# An antibody Fv against Modifier of suppressor tRNAs: a design review

Target, Modifier of suppressor tRNAs (possibly one domain of it): MTNVDKSHIRYLFSLVDDFLQDIKPKYIGKEVRLTHTRGYYKHIIEDVILRKGELCFKVCNYLEDGTYAGSQMVHDDKIIWMNIE

Starting Fv: VH: EVQLVESGGGLVQPGGSLRLSCAASGFTFSDSLMNWVRQAPGKGLEWVGEIFSEEIDYTTHYAESVKGRFTISRDDSKNSLYLQMNSLKTEDTAVYYCARMVWTQRGELGMPSGFDPWGQGTTVTVSS VL: DIVMTQTPLSLSVTPGQPASISCKSSQSLLNSDGINFLNWVLQKPGQSPQRLIYEASNRASGVPDRFSGSGSGTDFTLKISRVEAEDVGVYYCMQGFTLPTFGQGTKLEIK

A model of the two together, with the target as the first chain:
């Protein structure tokens, strides 16, 4: 890879990093529902990453007593947004 | 026909390893929530673990009795589900079934509604 | 883990007579949408398990209407209105509210 190609790739990654840093506060901590759900009391977004050009969310599951019941990474089309217009 | 066929069972000494396979046909395997369930001789059914589809990042969950020793994986290009069993104990002796969790659609939500189909099972015996 | 408790563990029935199996969960299986995550499974002798009832009361495809499920929350019942010889086997309740767990099973035999 030439010096020109390397500088363009570094710039692209910096834009991706800036984008993720800008959007994380919008999503982290938000309560959501999942299209493939169980009886879990609530789901909370813990992290957001970009994977293969799509946003992926780490969603943590909780029981009614607040007990952590595992997590999964989901694409945004598997999320039902509760408090977004 | 929707079908699941397990293979790879056998006799293994304690501390050994074994890999089970499950071949799926007749449904879109890549969209499915796949599970392993086992049955010790003369005993009831015990859920072992699950693996989600790619849209849920192939997320896995395990029963506490096998966590850290068993690993579930899948190969969607081969319509195959796997169970890697390590550090086997005599209490792991069982018939192992693969099973698909059925989802009932209710509006935007898919609700898990039991296992269908089940495979015929493959027998694992852990004995010295 | 949610503990599933079945009663009785064994049942001997004259053909043509009804049978009833109870399943109790250690916590409610009713979610905020009004759905009970309770399933019934039948394992006939020498066979793999098969899906019988889902969401507490819905029969799976091909299941005869003599099988019915009822109950909500923590208390569930499977009834067979008239037991036939082909109904012998072990019946399990299973919850899908969290990570799946099964009851101990109820063995149904013909007198």
């Amino acid at each position: 890879m030439t010096n020109v190609d390397k500088s363009h790739i570094r710039y692209l990654f910096s834009l991706v990093d800036d984008f993720l840093q800008d959007i994380k506060p919008k999503y982290i901590g938000k309560e959501v529902r999942l299209t493939h759900t169980r009886g879990y009391y609530k789901h909370i977004i813990e992290d957001v990453i970009l994977r293969k050009g799509e946003l992926c969310f780490k969603v943590c599951n909780y029981l009614e007593d607040g007990t952590y019941a595992g997590s999964q990474m989901v694409h945004d089309d598997k999320i039902i947004w509760m408090n977004i217009e | 026909e929707v079908q699941l066929v397990e293979s790879g069972g056998g006799l293994v000494q304690p501390g050994g390893s074994l890999r089970l396979s499950c071949a799926a046909s007749g449904f879109t395997f890549s969209d499915s929530l796949m599970n392993w369930v086992r049955q010790a001789p003369g005993k009831g059914l015990e859920w072992v673990g699950e693996i989600f589809s790619e849209e849920i990042d192939y997320t896995t969950h395990y029963a506490e009795s096998v966590k850290g020793r068993f690993t579930i994986s899948r190969d969607d290009s081969k319509n195959s589900l796997y169970l890697q069993m390590n550090s086997l104990k005599t209490e792991d002796t069982a018939v192992y079934y693969c099973a698909r969790m059925v989802w009932t659609q209710r509006g935007e939500l898919g609700m898990p509604s039991g296992f269908d189909p089940w495979g015929q099972g493959t027998t694992v015996t852990v004995s010295s | 883990d949610i503990v599933m408790t079945q009663t009785p563990l064994s049942l001997s029935v004259t053909p043509g007579q009804p049978a009833s199996i109870s399943c109790k969960s250690s916590q409610s299986l009713l979610n905020s949408d009004g759905i009970n995550f309770l399933n019934w499974v039948l394992q006939k002798p020498g066979q793999s398990p098969q899906r019988l009832i889902y969401e507490a009361s819905n029969r799976a495809s091909g299941v005869p209407d003599r099988f019915s499920g009822s109950g909500s929350g923590t208390d569930f019942t499977l009834k067979i209105s008239r037991v036939e010889a082909e109904d012998v086997g072990v019946y399990y309740c299973m919850q899908g509210f969290t990570l799946p767990t099964f009851g101990q099973g109820t063995k149904l035999e013909i007198k």

The site had two parts. The target loop from Arg33 to Tyr40 met CDR-H3 and the light chain, with its Arg38 salt-bridged to heavy-chain Glu50. CDR-H2 lay against the target strand around Met73 and reached target Arg51, Lys52, His75 and the helical Lys78.

Nothing was measured in the laboratory: all structures and binding effects were model predictions. Each variant was ranked against the parent, the best design up to that point. Numbering is sequential along each chain.

## Trial 1

Heavy-chain Gly110Tyr replaced a CDR-H3 glycine whose backbone hydrogen-bonded to that of target Thr35 and Thr37. On this prediction, the swap would make binding much stronger, and the variant became the parent.

Tyr110 kept those bonds and packed against target Thr35 and His36, while heavy-chain Leu109 lost target Ile80. Adding a side chain probably supplied contact surface and steadied a flexible backbone.

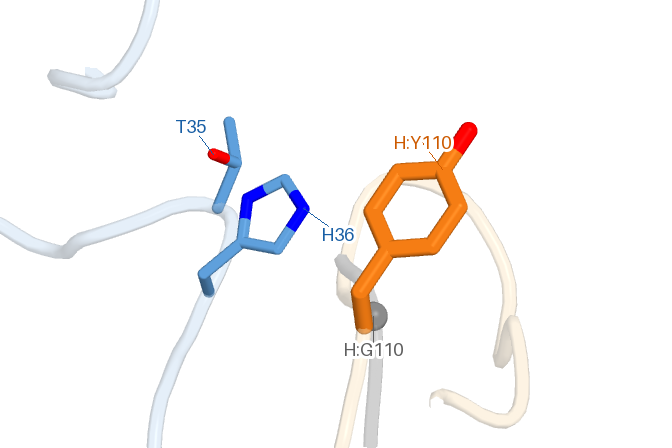
Heavy-chain Gly110Tyr, with the old residue gray, the new one orange, and target Thr35 and His36 blue. Dashes in these pictures mark polar contacts in a single prediction; the text follows the consensus of the predictions, so the two can differ.

## Trial 2

Heavy-chain Met101Tyr, Trp103Lys and Met111Ser changed CDR-H3 residues that had, respectively, grazed target Arg38 and rested against His36 and Thr37. Together they made predicted binding much weaker and were dropped.

The variant could not be placed reliably. Lost packing, or a lysine near the basic target loop, may have contributed.

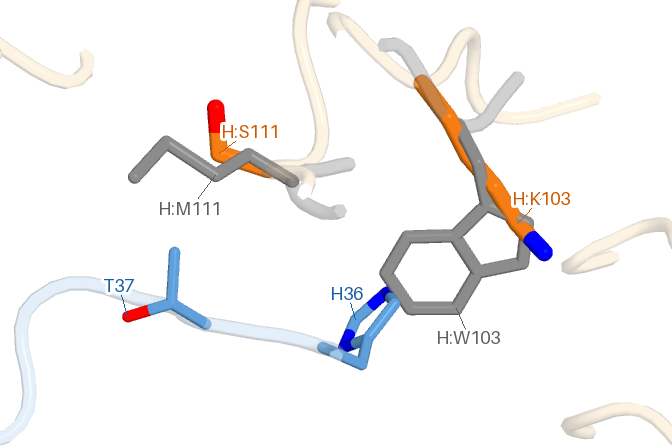
Heavy-chain Trp103Lys and Met111Ser with target His36 and Thr37.

## Trial 3

Heavy-chain Leu33Tyr enlarged a CDR-H1 residue that only brushed target Arg38. With it, the modelled complex seemed about as tightly bound, and the parent stayed.

The tyrosine reached target His36, but the added contact brought no evident benefit.

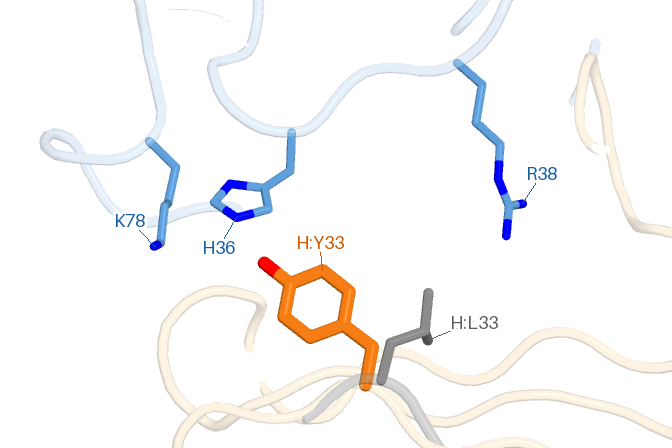
Heavy-chain Leu33Tyr with target His36, Arg38 and Lys78.

## Trial 4

Heavy-chain Ile56Tyr and Asp57Lys came with light-chain Phe97Leu. Ile56 had touched target Gln72 and Val74, Asp57 had salt-bridged target Arg51, and Phe97 had lain against target Gly39. When these swaps were made, predicted binding went down sharply, and none was kept.

No dependable structure emerged. Repulsion between the new lysine and target Arg51 was plausible, but was not tested separately.

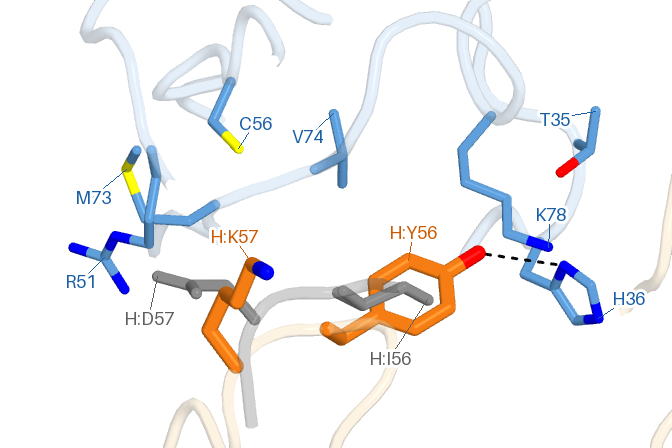
Heavy-chain Ile56Tyr and Asp57Lys with target Arg51, Cys56, Met73 and Val74.

## Trial 5

Heavy-chain Glu55Ser shortened a CDR-H2 residue that touched target Lys78 and shared a backbone hydrogen bond with target His75. On this prediction, binding would be little different, so the parent stood.

Serine lost the lysine contact but kept the backbone bond, suggesting that the glutamate side chain had contributed little.

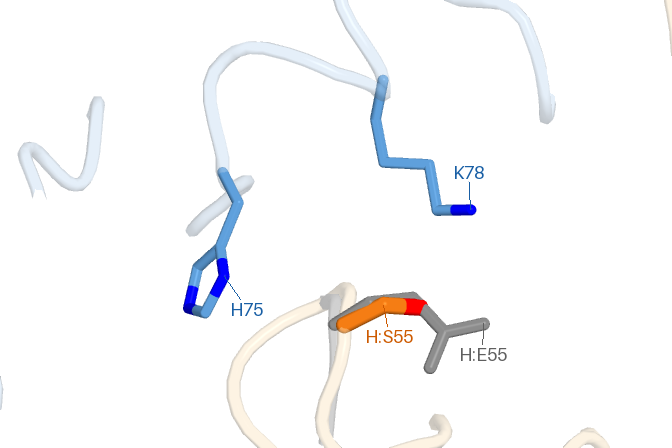
Heavy-chain Glu55Ser with target His75 and Lys78.

## Trial 6

Light-chain Phe37Gln replaced a CDR-L1 ring lying against target Arg38 and Gly39. The swap made computed binding much weaker and was discarded.

The resulting placement was too uncertain to read contacts from. A flexible, polar amide probably could not replace the flat surface that the ring offered the target loop.

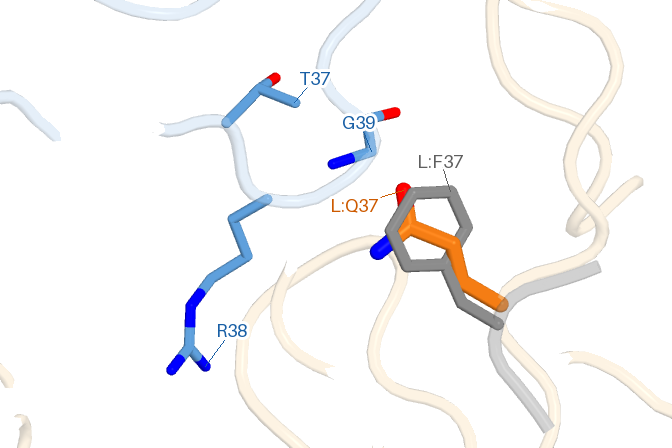
Light-chain Phe37Gln with target Thr37, Arg38 and Gly39.

## Trial 7

Light-chain Asn31Val changed a CDR-L1 residue touching target Gly39. With it, the modelled complex seemed more loosely bound, and asparagine stayed.

Valine still touched Gly39, but light-chain Asp33 lost its salt bridge to target Arg33. Asparagine may have helped shape CDR-L1 for that pairing.

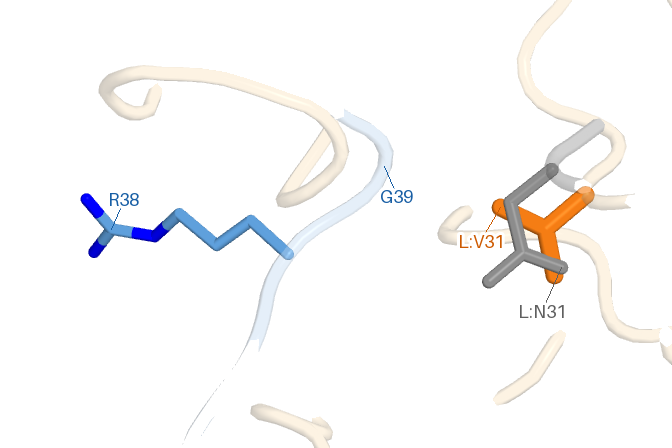
Light-chain Asn31Val with target Arg38 and Gly39.

## Trial 8

Heavy-chain Ile56Ser replaced a CDR-H2 side chain packed against target Gln72 and Val74. When it was made, predicted binding went up, and the variant became the parent.

Serine hydrogen-bonded to the backbone of target Met73. Neighbouring heavy-chain Glu55 traded its backbone bond with target His75 for packing, salt-bridged target Lys78 and approached the like-charged Asp77. A small polar residue apparently suited this strand better than a branched hydrophobic one.

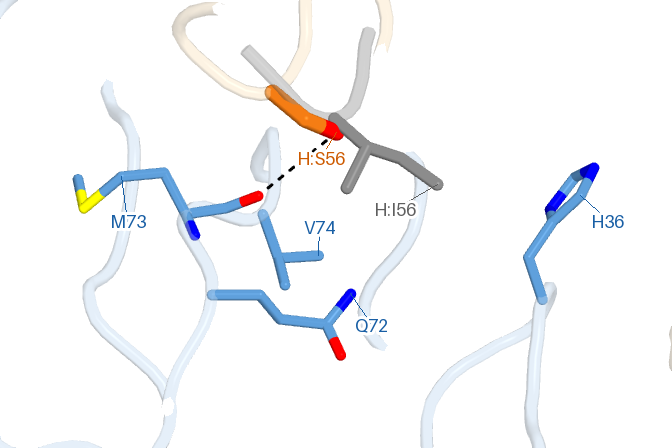
Heavy-chain Ile56Ser with target Gln72, Met73 and Val74.

## Trial 9

Heavy-chain Phe52Asn, Trp103Gln and Tyr110Ile replaced three rings, the first skimming target Gln72 and the others contacting target His36. On this prediction, the swaps would make binding much weaker, and they were dropped.

Asn52 had no steady partner and Gln103 scarcely reached His36, whereas Ile110 kept its backbone bonds and His36 contact. Lost aromatic packing was a likely cause, though no swap was isolated.

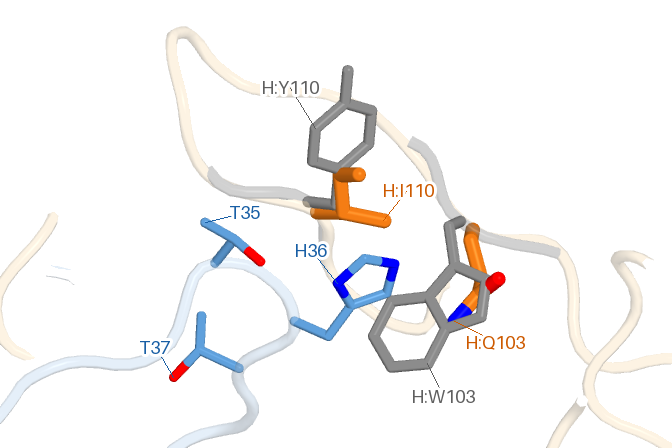
Heavy-chain Tyr110Ile and Trp103Gln with target Thr35, His36 and Thr37.

## Trial 10

Heavy-chain Pro112Glu altered a CDR-H3 residue resting on target Arg38. It left predicted binding about the same and was not adopted.

Glutamate, which has the amide hydrogen that proline lacks, formed a backbone bond with target Thr37, while heavy-chain Met101 took up packing on Arg38. These gains may have offset the lost proline contact.

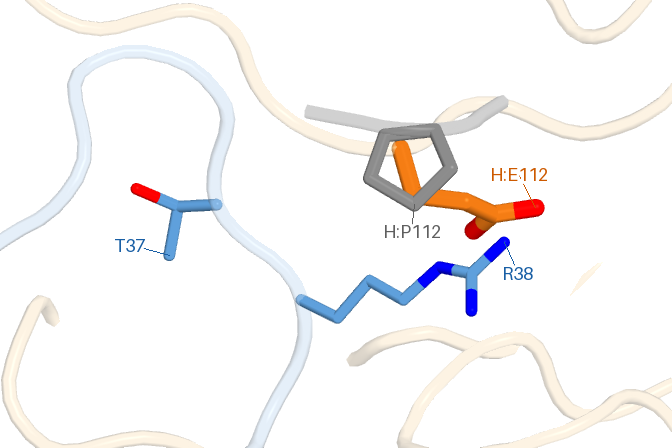
Heavy-chain Pro112Glu with target Thr37 and Arg38.

## Trial 11

Heavy-chain Glu54Lys and Leu109Asp accompanied light-chain Leu99Val. Glu54 had salt-bridged target Arg51 and Lys52, Leu109 had touched target Thr35, and Leu99 had grazed target Arg38 and Tyr40. With these swaps, the modelled complex seemed far more loosely bound, and the parent stayed.

No trustworthy arrangement was found. Reversing a charge beside two basic residues could have been costly, as could putting a carboxylate where leucine had packed.

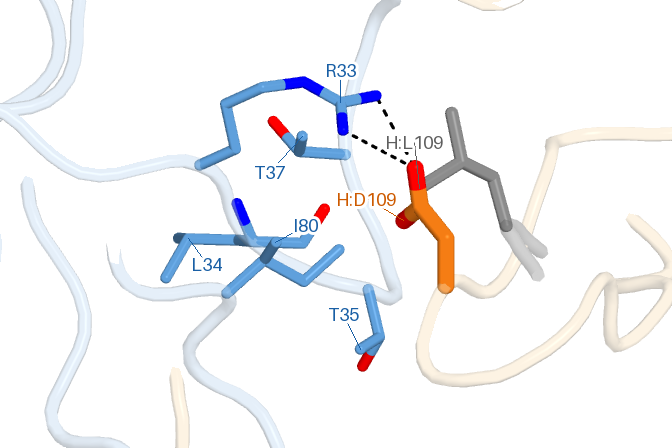
Heavy-chain Leu109Asp with target Arg33, Thr35 and Ile80.

## Trial 12

Heavy-chain Leu33Tyr, Ser53Asp and Glu55Ser were combined. Leu33 had brushed target Arg38, Ser53 had lacked a steady contact, and Glu55 had salt-bridged target Lys78 close to Asp77. When they were made, predicted binding went up, and all three entered the parent.

The new residues converged on target Lys78: Tyr33 packed against it and His36, Asp53 formed a salt bridge, and Ser55 a hydrogen bond. Ser55 also restored the backbone bond to target His75 and removed the acid near Asp77, although heavy-chain Glu54 lost its bridge to target Lys52. Leu33Tyr and Glu55Ser had each been neutral in an earlier parent, so the gain may have come from Asp53 or from the combination in this setting.

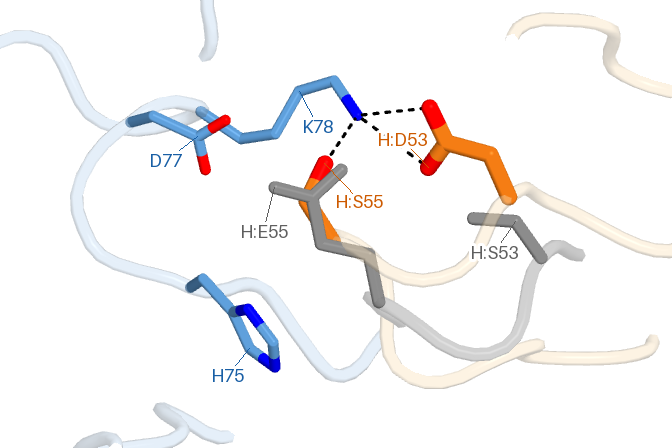
Heavy-chain Glu55Ser and Ser53Asp with target His75, Asp77 and Lys78.

## Trial 13

Heavy-chain Tyr110Phe removed the hydroxyl from the ring against target Thr35 and His36. On this prediction, binding would be essentially unchanged, and tyrosine stayed.

Phenylalanine kept the packing and backbone bonds, so the hydroxyl appeared dispensable.

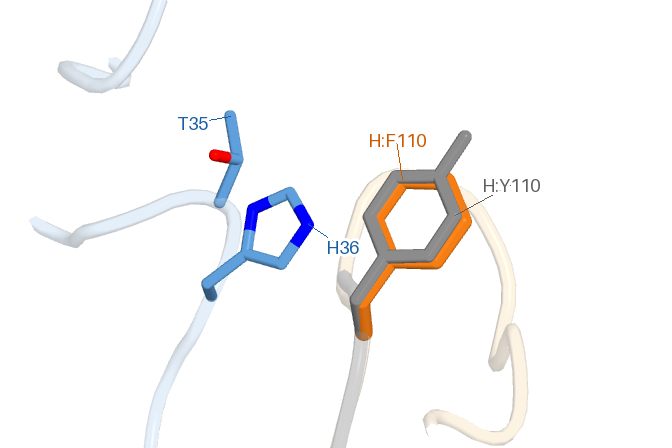
Heavy-chain Tyr110Phe with target Thr35 and His36.

## Trial 14

Light-chain Phe97Leu changed a CDR-L3 residue that met target Gly39 through packing and a backbone bond. It made predicted binding weaker and was rejected.

Leucine kept both interactions, and light-chain Thr98 gained a backbone hydrogen bond to target Arg38. The contacts did not explain the loss.

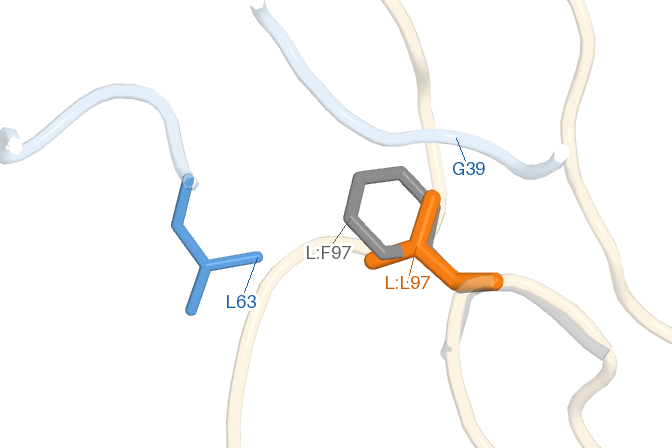
Light-chain Phe97Leu with target Gly39 and Leu63.

## Trial 15

Heavy-chain Glu108Ser and Pro112Glu joined light-chain Phe37Tyr. Glu108 had touched target Ile80, the other two had lain against target Arg38, and Phe37 had also met Gly39. With these swaps, the modelled complex seemed more loosely bound, and none was kept.

Glu112 and Tyr37 both hydrogen-bonded to target Thr37, but heavy-chain Met111 lost its contact there. Ser108 hardly reached Ile80, and light-chain Asp33 lost its bridge to target Arg33. Those losses may have outweighed the new bonds.

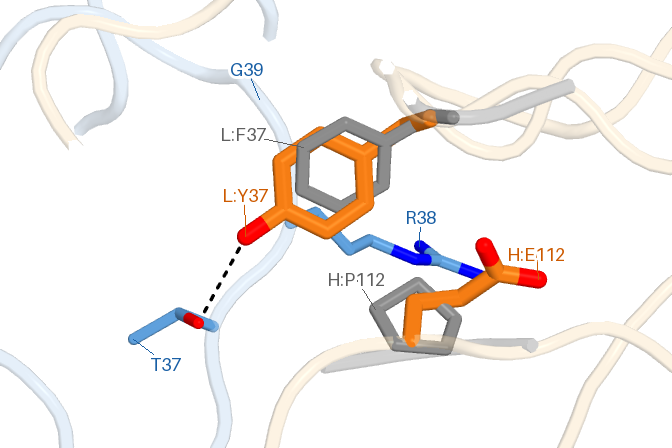
Light-chain Phe37Tyr and heavy-chain Pro112Glu with target Thr37, Arg38 and Gly39.

## Trial 16

Heavy-chain Glu108Leu and light-chain Phe97Leu and Thr98Leu replaced residues touching target Ile80, Gly39 and Tyr40, respectively. When they were made, predicted binding went down steeply, and the parent stood.

Leu108 only skimmed Ile80, while both light-chain leucines kept their predecessors' contacts. The drop exceeded that for Phe97Leu alone, suggesting a further cost from one or both of the other swaps.

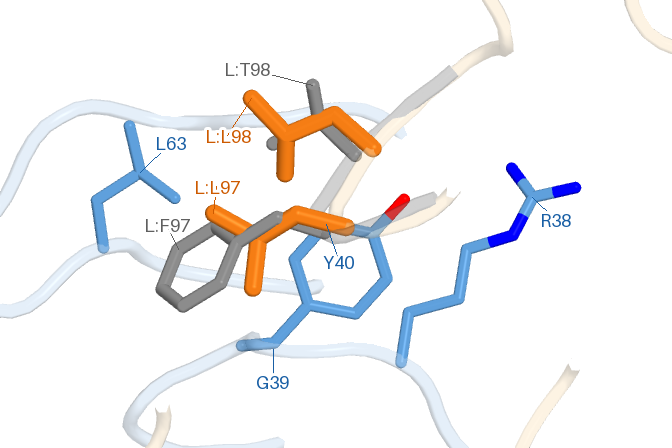
Light-chain Phe97Leu and Thr98Leu with target Arg38, Gly39 and Tyr40.

## Trial 17

Heavy-chain Tyr110Asn exchanged the ring against target Thr35 and His36 for a small amide. On this prediction, binding would be about the same, and tyrosine was retained.

Asparagine kept the backbone bonds and His36 contact, adding a hydrogen bond to the Thr35 backbone. That bond may have compensated for reduced packing.

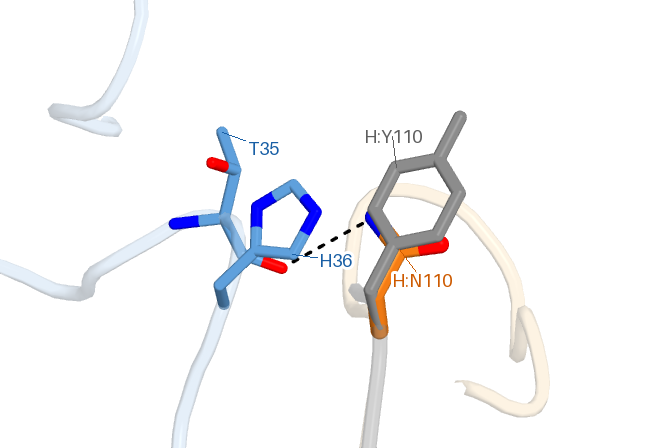
Heavy-chain Tyr110Asn with target Thr35 and His36.

## Trial 18

Heavy-chain Phe52Arg, Asp57Thr and Met101Tyr changed residues that had, respectively, touched target Gln72, salt-bridged Arg51 and grazed Arg38. Together they made predicted binding weaker and were dropped.

Arg52 hydrogen-bonded to target Gln72 but sat near the like-charged Arg38. Thr57 bonded to the target Met73 backbone and gave up the salt bridge. Poorer charge matching was a possible cause, although heavy-chain Glu54 gained bridges to target Arg51 and Lys52.

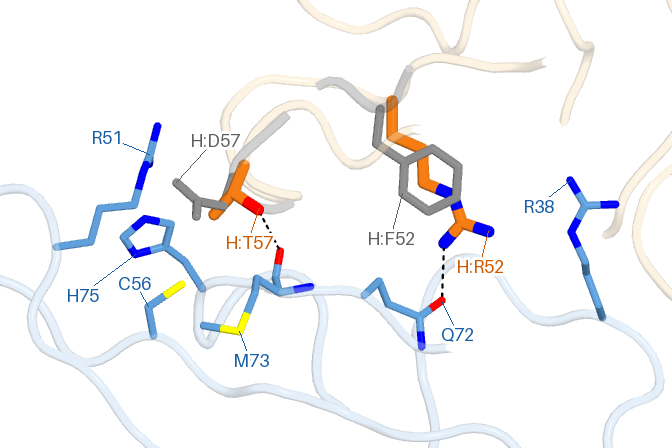
Heavy-chain Asp57Thr and Phe52Arg with target Arg38, Arg51, Gln72 and Met73.

## The best design

The variant from trial 12 ranked highest: VH: EVQLVESGGGLVQPGGSLRLSCAASGFTFSDSYMNWVRQAPGKGLEWVGEIFDESSDYTTHYAESVKGRFTISRDDSKNSLYLQMNSLKTEDTAVYYCARMVWTQRGELYMPSGFDPWGQGTTVTVSS VL: DIVMTQTPLSLSVTPGQPASISCKSSQSLLNSDGINFLNWVLQKPGQSPQRLIYEASNRASGVPDRFSGSGSGTDFTLKISRVEAEDVGVYYCMQGFTLPTFGQGTKLEIK

It carried heavy-chain Leu33Tyr, Ser53Asp, Glu55Ser, Ile56Ser and Gly110Tyr, with the light chain unchanged. Its predicted binding was much stronger than the starting Fv's, and its interface was modelled with confidence.

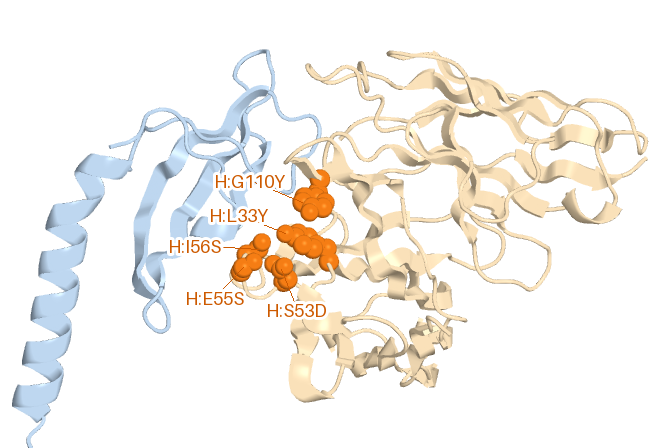
The final complex, with the target pale blue, the binder pale orange and the side chains that differ from the start as orange spheres.

## What this target wants

Along target Thr35 to Thr37, the predictions favored backbone pairing with heavy-chain position 110, plus a side chain there that reached His36. Tyrosine, phenylalanine and asparagine served about equally. Around target Arg38 and Gly39, they favored light-chain Phe37, Phe97 and Asn31, each supported by a single swap.

In CDR-H2, they favored a small polar residue at heavy-chain position 56, beside the target Met73 strand. Around target Lys78, they preferred a ring, an acid and a hydroxyl as a set: heavy-chain Tyr33, Asp53 and Ser55.

The predictions argued against glycine at heavy-chain position 110 and against losing either light-chain ring or the light-chain Asp33 bridge to target Arg33. Less certainly, because the swaps came in groups, they disfavored replacing heavy-chain Trp103 or Glu108, and placing positive charge at heavy-chain positions 52, 54 or 57, which faced basic target residues.